# Mutations in a minibinder against a DinB-like protein

The target was the DinB-like domain-containing protein of *Algisphaera agarilytica*.

Target sequence: MADSHAHALLRFKLALTEEQPTIKPYDEAATVGLADSMTGDVEDALLMLEAIHRRWVVLLRGMQATDFARNYIHPEHGQTFTLDQVLADYPWHARHHAGQIIWLREHHGWS

Starting binder sequence: SLMTKNRPQIRRILRKMRRAGVSKQELLAFLGFLASYFLSLAYRYDDGEADARAARLLNAIDQALDDGDMARVDRIIDEAANQ

This is the structural model for those sequences.
């Protein structure tokens, strides 16, 4: 989960530093199967997310209104996303993680 | 940041979730949700309103965990994610 936020921040920066860049998708399922996700301490994920969030807020506070119209291209179907759209879609990102919580309860039960 | 400001309560919630049998993968998903939601608050609202909304969410989850009401925890998270 922290990895998806790190990717999102870097894509955001790519759109700020390049003209309409095409981002590279990543294999989220393969990523969460790596040792740091599987065996790593939850506290390390919390620290990473705190740092990502703090840096992202600093970035947002320094942006001009025109910066939010900058975009990147997702290679799937050539879709473009402005930085405004990326931020507006962040509730969907949170919904995705909440859906994982609901899924686990439906399949594993709560003691 | 909202994550840093609320770290003690977040750790307490994680501990309560762990004692309730929530898996490590679920705890990581919860942290991902919080980070996304808190960034959304920081983007949408001034600092005072963002603080208030973060506190309301965490207090509601914390209370639901104290009540042993895991369905309410789920509902609180789902409702927040859909705003």
């Amino acid at each position: 989960m922290a990895d998806s936020h790190a990717h999102a921040l870097l894509r955001f920066k790519l759109a700020l530093t390049e003209e309409q860049p095409t981002i590279k998708p990543y294999d989220e399922a393969a990523t969460v199967g790596l040792a740091d996700s599987m065996t790593g301490d939850v506290e390390d994920a919390l620290l990473m997310l705190e740092a990502i969030h703090r840096r992202w807020v600093v970035l947002l506070r320094g942006m001009q209104a025109t910066d939010f119209a900058r975009n990147y291209i997702h290679p799937e179907h050539g879709q473009t996303f402005t930085l405004d759209q990326v931020l507006a879609d962040y509730p969907w990102h949170a919904r995705h993680h909440a859906g994982q919580i609901i899924w686990l309860r439906e399949h594993h039960g709560w003691s | 940041s909202l994550m840093t400001k609320n770290r003690p309560q977040i750790r307490r919630i994680l501990r309560k979730m762990r004692r309730a049998g929530v898996s490590k993968q679920e705890l990581l998903a919860f942290l991902g949700f919080l980070a996304s939601y808190f960034l959304s608050l920081a983007y949408r609202y001034d600092d005072g309103e963002a603080d208030a909304r973060a506190a309301r969410l965490l207090n509601a989850i914390d209370q639901a965990l104290d009540d042993g009401d895991m369905a309410r925890v789920d509902r609180i998270i789902d409702e927040a994610a859909n705003q």

All structures and outcomes here were computed, not measured, so every statement about binding is a prediction.

## Candidate 1: L31D and S36H

In binder helix 2, L31 rested against target L46, while S36 hydrogen-bonded to target H5 and touched Y90 and A94. Mutating both brought a large predicted loss relative to the starting design, which remained the baseline. The binder could not be placed reliably on the target. A carboxylate beside a leucine and a ring in place of a small serine were both plausible causes.

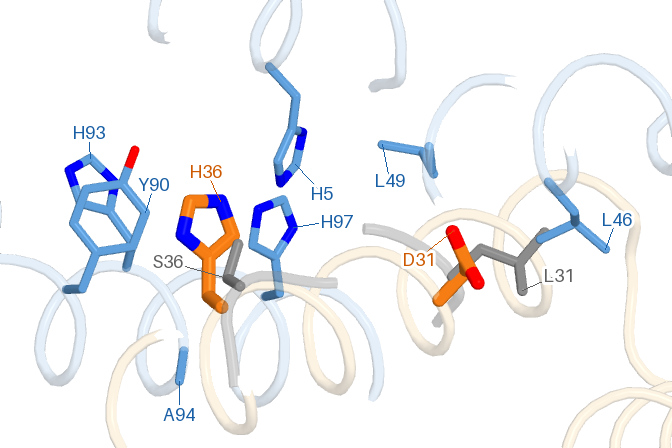
L31D and S36H near target H5, L46 and Y90, with old side chains in gray, new ones in orange and target residues in blue. These views use one predicted model apiece and draw its polar contacts as dashes; the discussion ignores those that don't recur across predictions.

## Candidate 2: S36H

Here S36H stood alone, replacing the serine that met target H5, Y90 and A94. The candidate was inferior by the score. Histidine hydrogen-bonded to target H5 and Y90 and also reached H93, so added contacts did not mean a better fit. The ring probably crowded a site suited to something smaller.

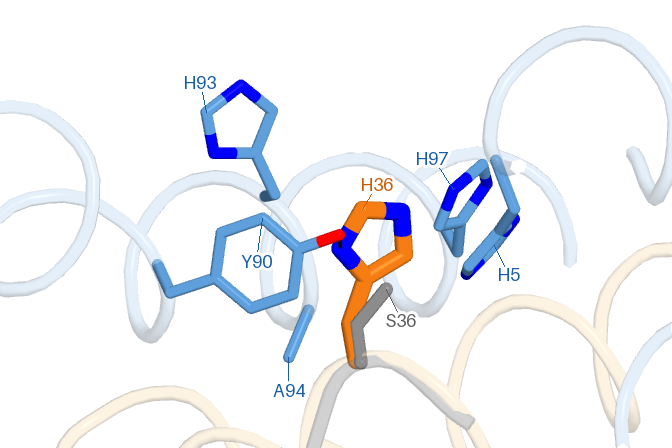
S36H among target H5, Y90, H93 and A94.

## Candidate 3: Q25N

Binder Q25, in helix 2, only grazed target M38. Shortening it to asparagine made no appreciable predicted difference, and the baseline stood. N25 found no lasting partner, and binder V22 lost its contact with target W110, suggesting that neither contact mattered much.

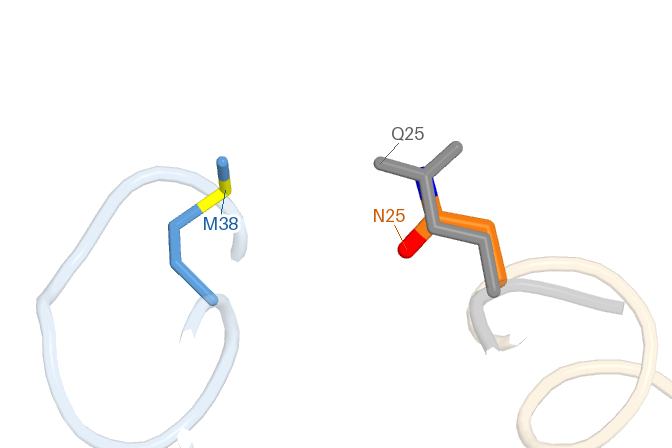
Q25N beside target M38.

## Candidate 4: L27D and N82D

Binder L27, in helix 2, had no steady contact with the target, whereas N82, in helix 4, lay against target R95 and hydrogen-bonded to it. Converting both to aspartate was expected to hurt. D82 formed no salt bridge with that arginine and merely brushed target W92, while binder L39 lost target Y90, and binder V22 and M70 lost target W110. The missing hydrogen bond could have been responsible, as could a charge at position 27 unsettling the binder's own fold.

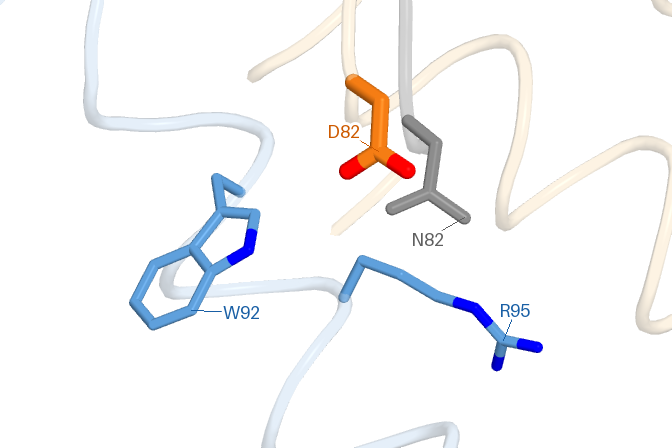
N82D near target W92 and R95.

## Candidate 5: E26T and Q83E

Binder E26, in helix 2, leaned on target I101 and L104, and the binder's terminal Q83 had no stable partner. The double mutant came out about level by the score and was not kept. T26 touched target W110 instead, and E83 stayed free. One peripheral contact had apparently been traded for another.

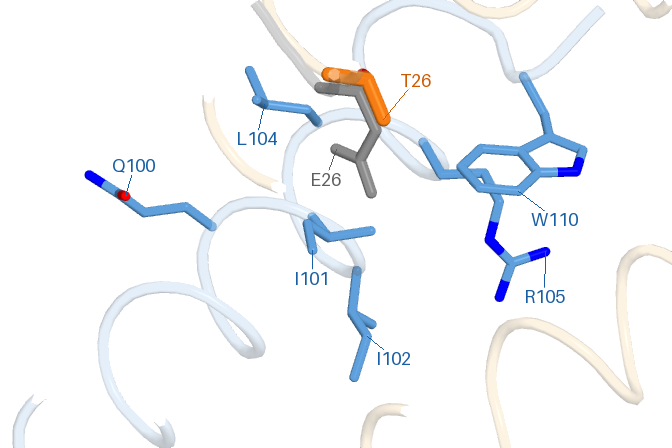
E26T near target I101, L104 and W110.

## Candidate 6: L27F and D74E

This candidate enlarged binder L27, which lacked a target partner, and lengthened D74, a helix 4 residue that touched target I102 and formed a salt bridge with R105. It was far inferior by the score. No dependable model of the complex emerged, so contacts could neither explain the loss nor assign it to one mutation.

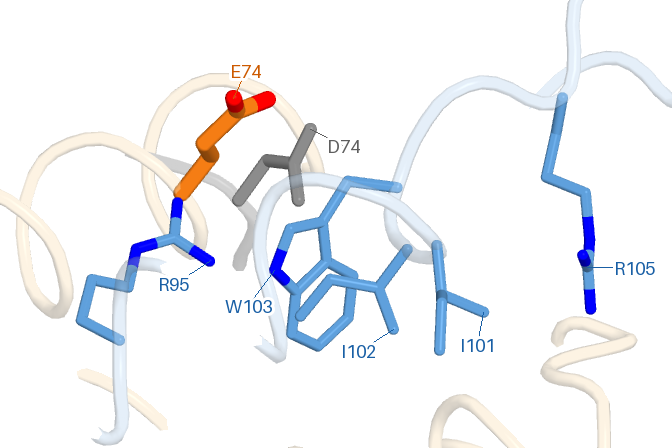
D74E with target R95, I102 and R105.

## Candidate 7: T4S and S36A

Binder T4, in helix 1, hydrogen-bonded to target R54, and binder S36 did so to target H5 while lying against Y90 and A94. Trimming both side chains yielded a predicted gain, and this candidate became the baseline.

S4 only skimmed target E50 and R54, and A36 kept target Y90 while giving up the hydrogen bond. Elsewhere, binder R7 settled against target E50 and the backbone of binder A42 bonded to target R61, although binder E26 approached the like-charged target E106 and binder V22 left target W110. Given the histidine result, a small nonpolar group probably suited position 36, but neither mutation was tested alone.

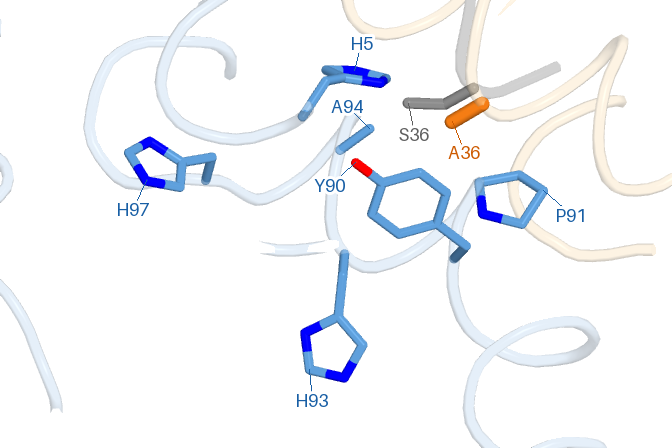
S36A facing target H5, Y90 and A94.

## Candidate 8: N6Y and G32N

Binder N6, in helix 1, made no persistent contact, and G32, in helix 2, met target H5 through a backbone hydrogen bond. The pair of mutations was superior by the score and joined T4S and S36A in the baseline.

Y6 remained unengaged. N32 kept the backbone bond, lay against target M1 and H5, and added hydrogen bonds to target S4 and H5. Binder S4 also gained a hydrogen bond to target E50, and binder A81 a backbone bond to target W92. Filling the space beside the target's N-terminus seemed the likelier cause, though an indirect effect of Y6 could not be excluded.

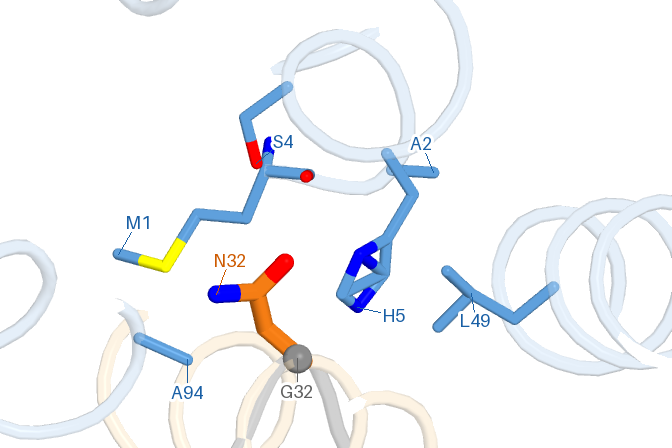
G32N beside target M1, S4 and H5.

## Candidate 9: A36G and I77R

In the new baseline, binder A36 sat on target Y90, and binder I77, in helix 4, on target R95. Substituting glycine and arginine was expected to hurt badly. G36 made only glancing contacts and R77 none that lasted. The salt bridge that binder D74 had by then formed with target R95 disappeared, as did the contacts of binder L39 with target L60 and binder A81 with target W92. Glycine may have left a gap and loosened the helix, and arginine may have been repelled by target R95.

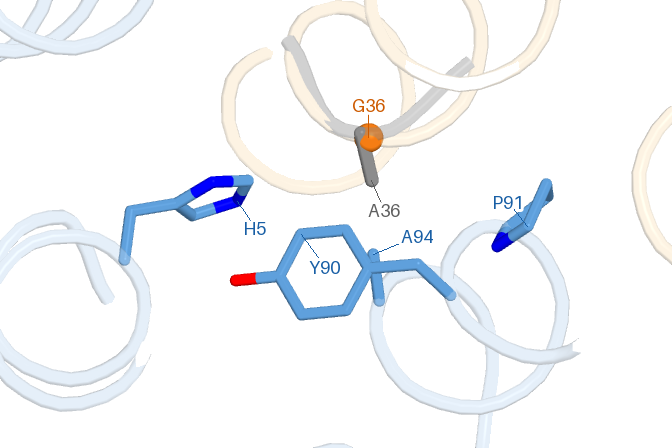
A36G near target H5, Y90 and P91.

## Candidate 10: D74E

Binder D74, paired with target R95, was lengthened by one methylene with no accompanying mutation. Neither gain nor loss was predicted, and aspartate stayed. Glutamate preserved the salt bridge, suggesting that charge mattered more than reach. This cast suspicion on L27F in candidate 6, although the baseline and the acid's partner had both changed since then.

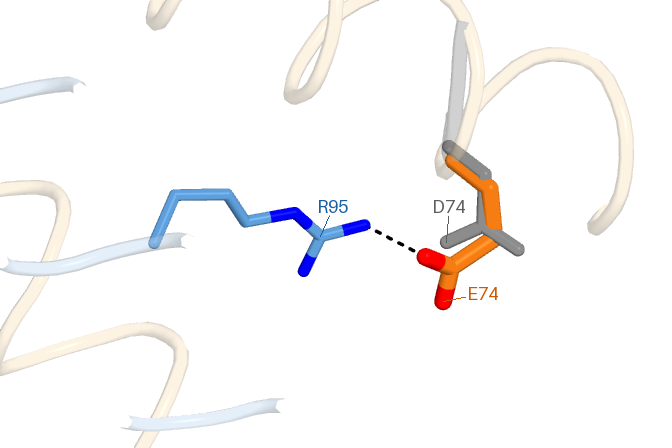
D74E opposite target R95.

## Candidate 11: S1W and A36H

Aromatic rings replaced the binder's terminal S1, which lightly touched target H53 and R54, and binder A36, which lay on target Y90. A large predicted loss followed. The modeled complex was too uncertain to yield contacts. Every candidate with histidine at position 36 had now fallen below its baseline, consistent with crowding, though the tryptophan may have added to the damage.

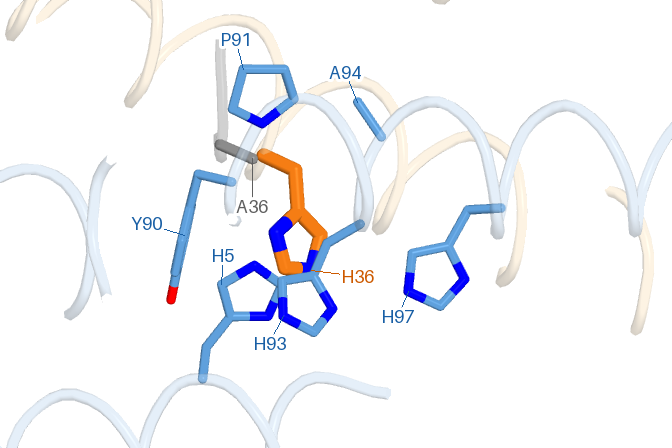
A36H among target H5, Y90, H93 and A94.

## Candidate 12: Y37F

Binder Y37, in helix 2, rested on target P91. Removing its hydroxyl left the design essentially unchanged by the score, and tyrosine was retained. F37 made only faint contact with the proline, and the backbone bond between binder A81 and target W92 lapsed. Neither interaction appeared essential.

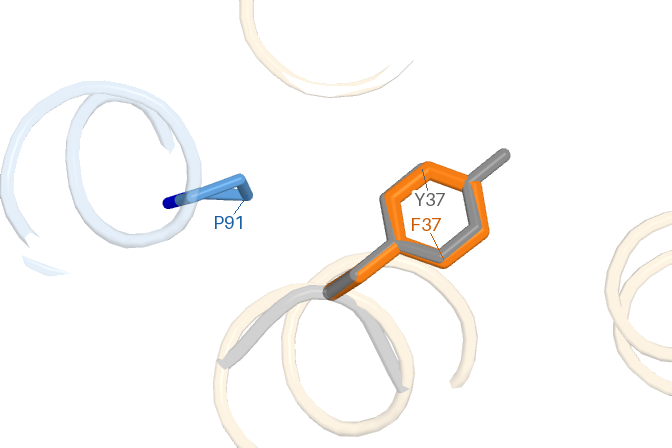
Y37F next to target P91.

## Candidate 13: A35W and L39I

In helix 2, binder A35 fitted against target H5 and L49, and binder L39 nestled among target W56, L60, L87 and Y90. By the score, the double mutant was far inferior.

W35 spread across target H5, L49, I52, H53, W56 and Y90 and hydrogen-bonded to the L49 backbone. I39, however, reached only target H53 and W56, and binder S4 lost its bond to target E50. The indole may have wedged the helix out of position, or the β-branched isoleucine may have fitted the hydrophobic patch poorly. The two effects could not be separated.

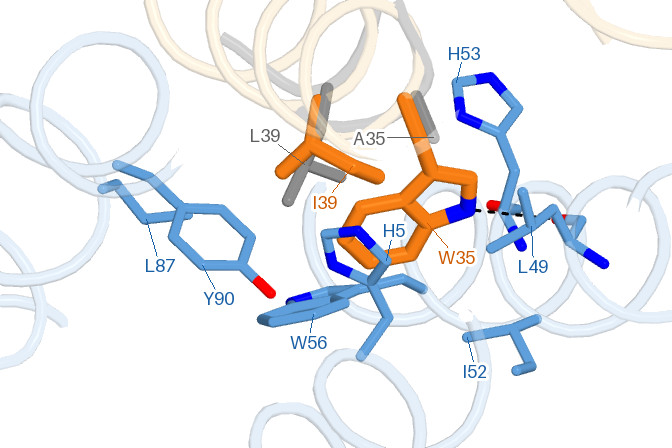
A35W and L39I with target H5, L49, W56, L87 and Y90.

## Candidate 14: N32F and Y43M

Binder N32 hydrogen-bonded to target S4 and H5. Farther along helix 2, Y43 lay against target F68 and L87 and hydrogen-bonded to D84. Replacing both with nonpolar residues produced a large predicted loss. F32 touched target M1, S4, H5 and A94, and M43 touched target L60 and F68, but neither made a hydrogen bond. Hydrophobic contact alone apparently could not replace the original shape and polarity at one or both sites.

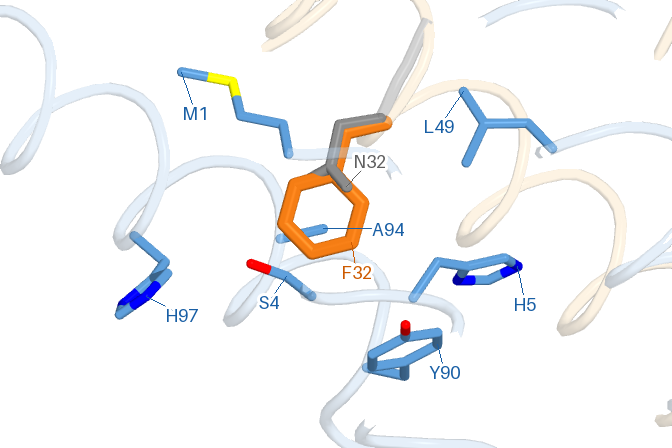
N32F near target M1, S4, H5 and A94.

## Candidate 15: Y43I and D74L

These mutations removed the binder tyrosine that met target F68, L87 and D84, and the aspartate that paired with target R95. Together they were expected to hurt greatly.

I43 kept only target L87, and L74 lay against target R105 and W110. New contacts appeared at binder S1, V22 and E26, but binder N32 lost its side-chain hydrogen bonds and L39 lost target L60, suggesting that the binder had shifted. Both replacements of Y43 had accompanied large losses, which implicated the tyrosine without isolating it.

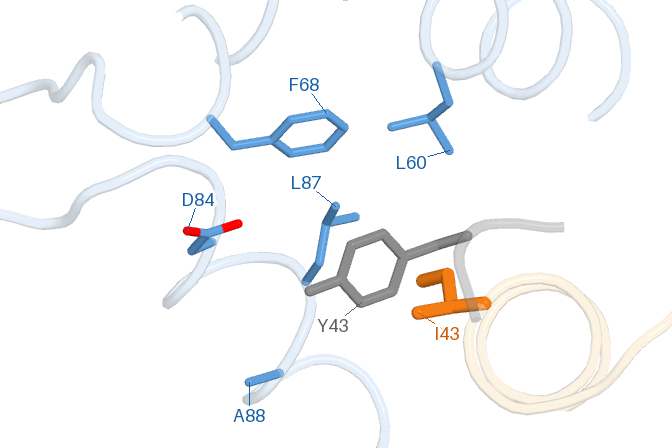
Y43I among target F68, D84 and L87.

## Candidate 16: N32E

Binder N32, which touched target M1 and hydrogen-bonded to target S4 and H5, became glutamate. The result was a predicted tie, so asparagine remained. E32 retained the packing against target M1 and H5 and the backbone bond, but lost the side-chain hydrogen bonds. Those bonds therefore seemed dispensable, and occupying the space with a polar side chain may have been enough.

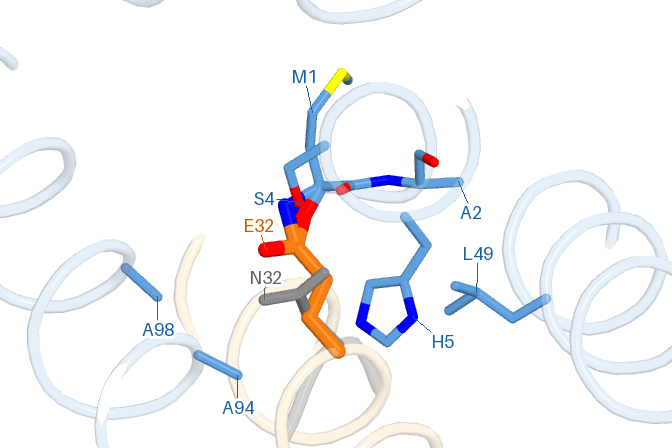
N32E beside target M1, S4 and H5.

## Candidate 17: A42V

Binder A42, in helix 2, scarcely reached target V57. Enlarging it to valine was expected to help, and the mutation was kept. V42 packed against V57, while binder F33 gained contact with target P91 and binder Y43 with target A88. As the only mutation, A42V could be credited with the gain, probably because its added methyl groups closed a small hydrophobic gap.

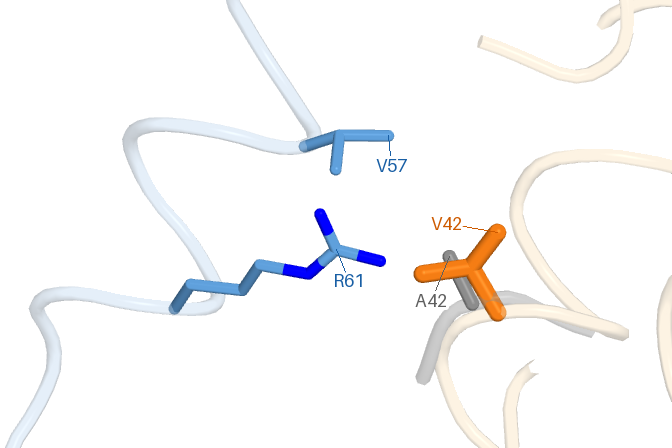
A42V near target V57 and R61.

## The final design

Candidate 17 was the best overall. It carried T4S, N6Y, G32N, S36A and A42V, was far superior to the starting design by the score, and had a confidently predicted interface.

Final binder sequence: SLMSKYRPQIRRILRKMRRAGVSKQELLAFLNFLAAYFLSLVYRYDDGEADARAARLLNAIDQALDDGDMARVDRIIDEAANQ

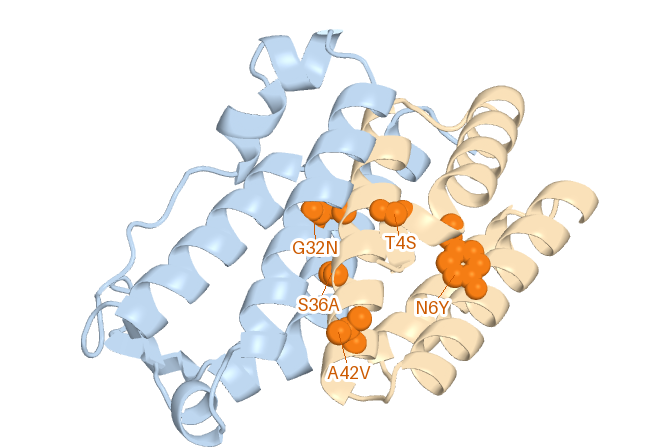
The final complex, with the target in pale blue, the binder in pale orange and the side chains that differ from the start as orange spheres.

## What the predictions favored

Binder helix 2 carried most of the modeled interface. The predictions favored small side chains at positions 35 and 36, with alanine facing target H5, L49 and Y90. Around them lay hydrophobic binder residues: L31 on target L46, L39 among target W56, L60, L87 and Y90, and V42 on target V57. Position 32 accepted asparagine or glutamate beside the target's N-terminus. At position 43, tyrosine supplied both a ring for target F68 and L87 and a hydrogen bond to D84.

Complementary charges flanked this helix. Either acid served at binder position 74 opposite target R95, which also met binder I77, D78 and A81. Binder R7, R11 and D47 formed salt bridges with target E50, E43 and R61, respectively, although no mutation tested them.

The clearest thing to avoid was histidine at binder position 36. Paired mutations also argued, less directly, against glycine there, bulk at 35, isoleucine at 39, phenylalanine at 32, aspartate at 31 or 82, arginine at 77, and the loss of L27, Y43 or the acid at 74. Large side chains could add contacts while the design fared worse, and the predictions instead favored modest changes that matched the space available.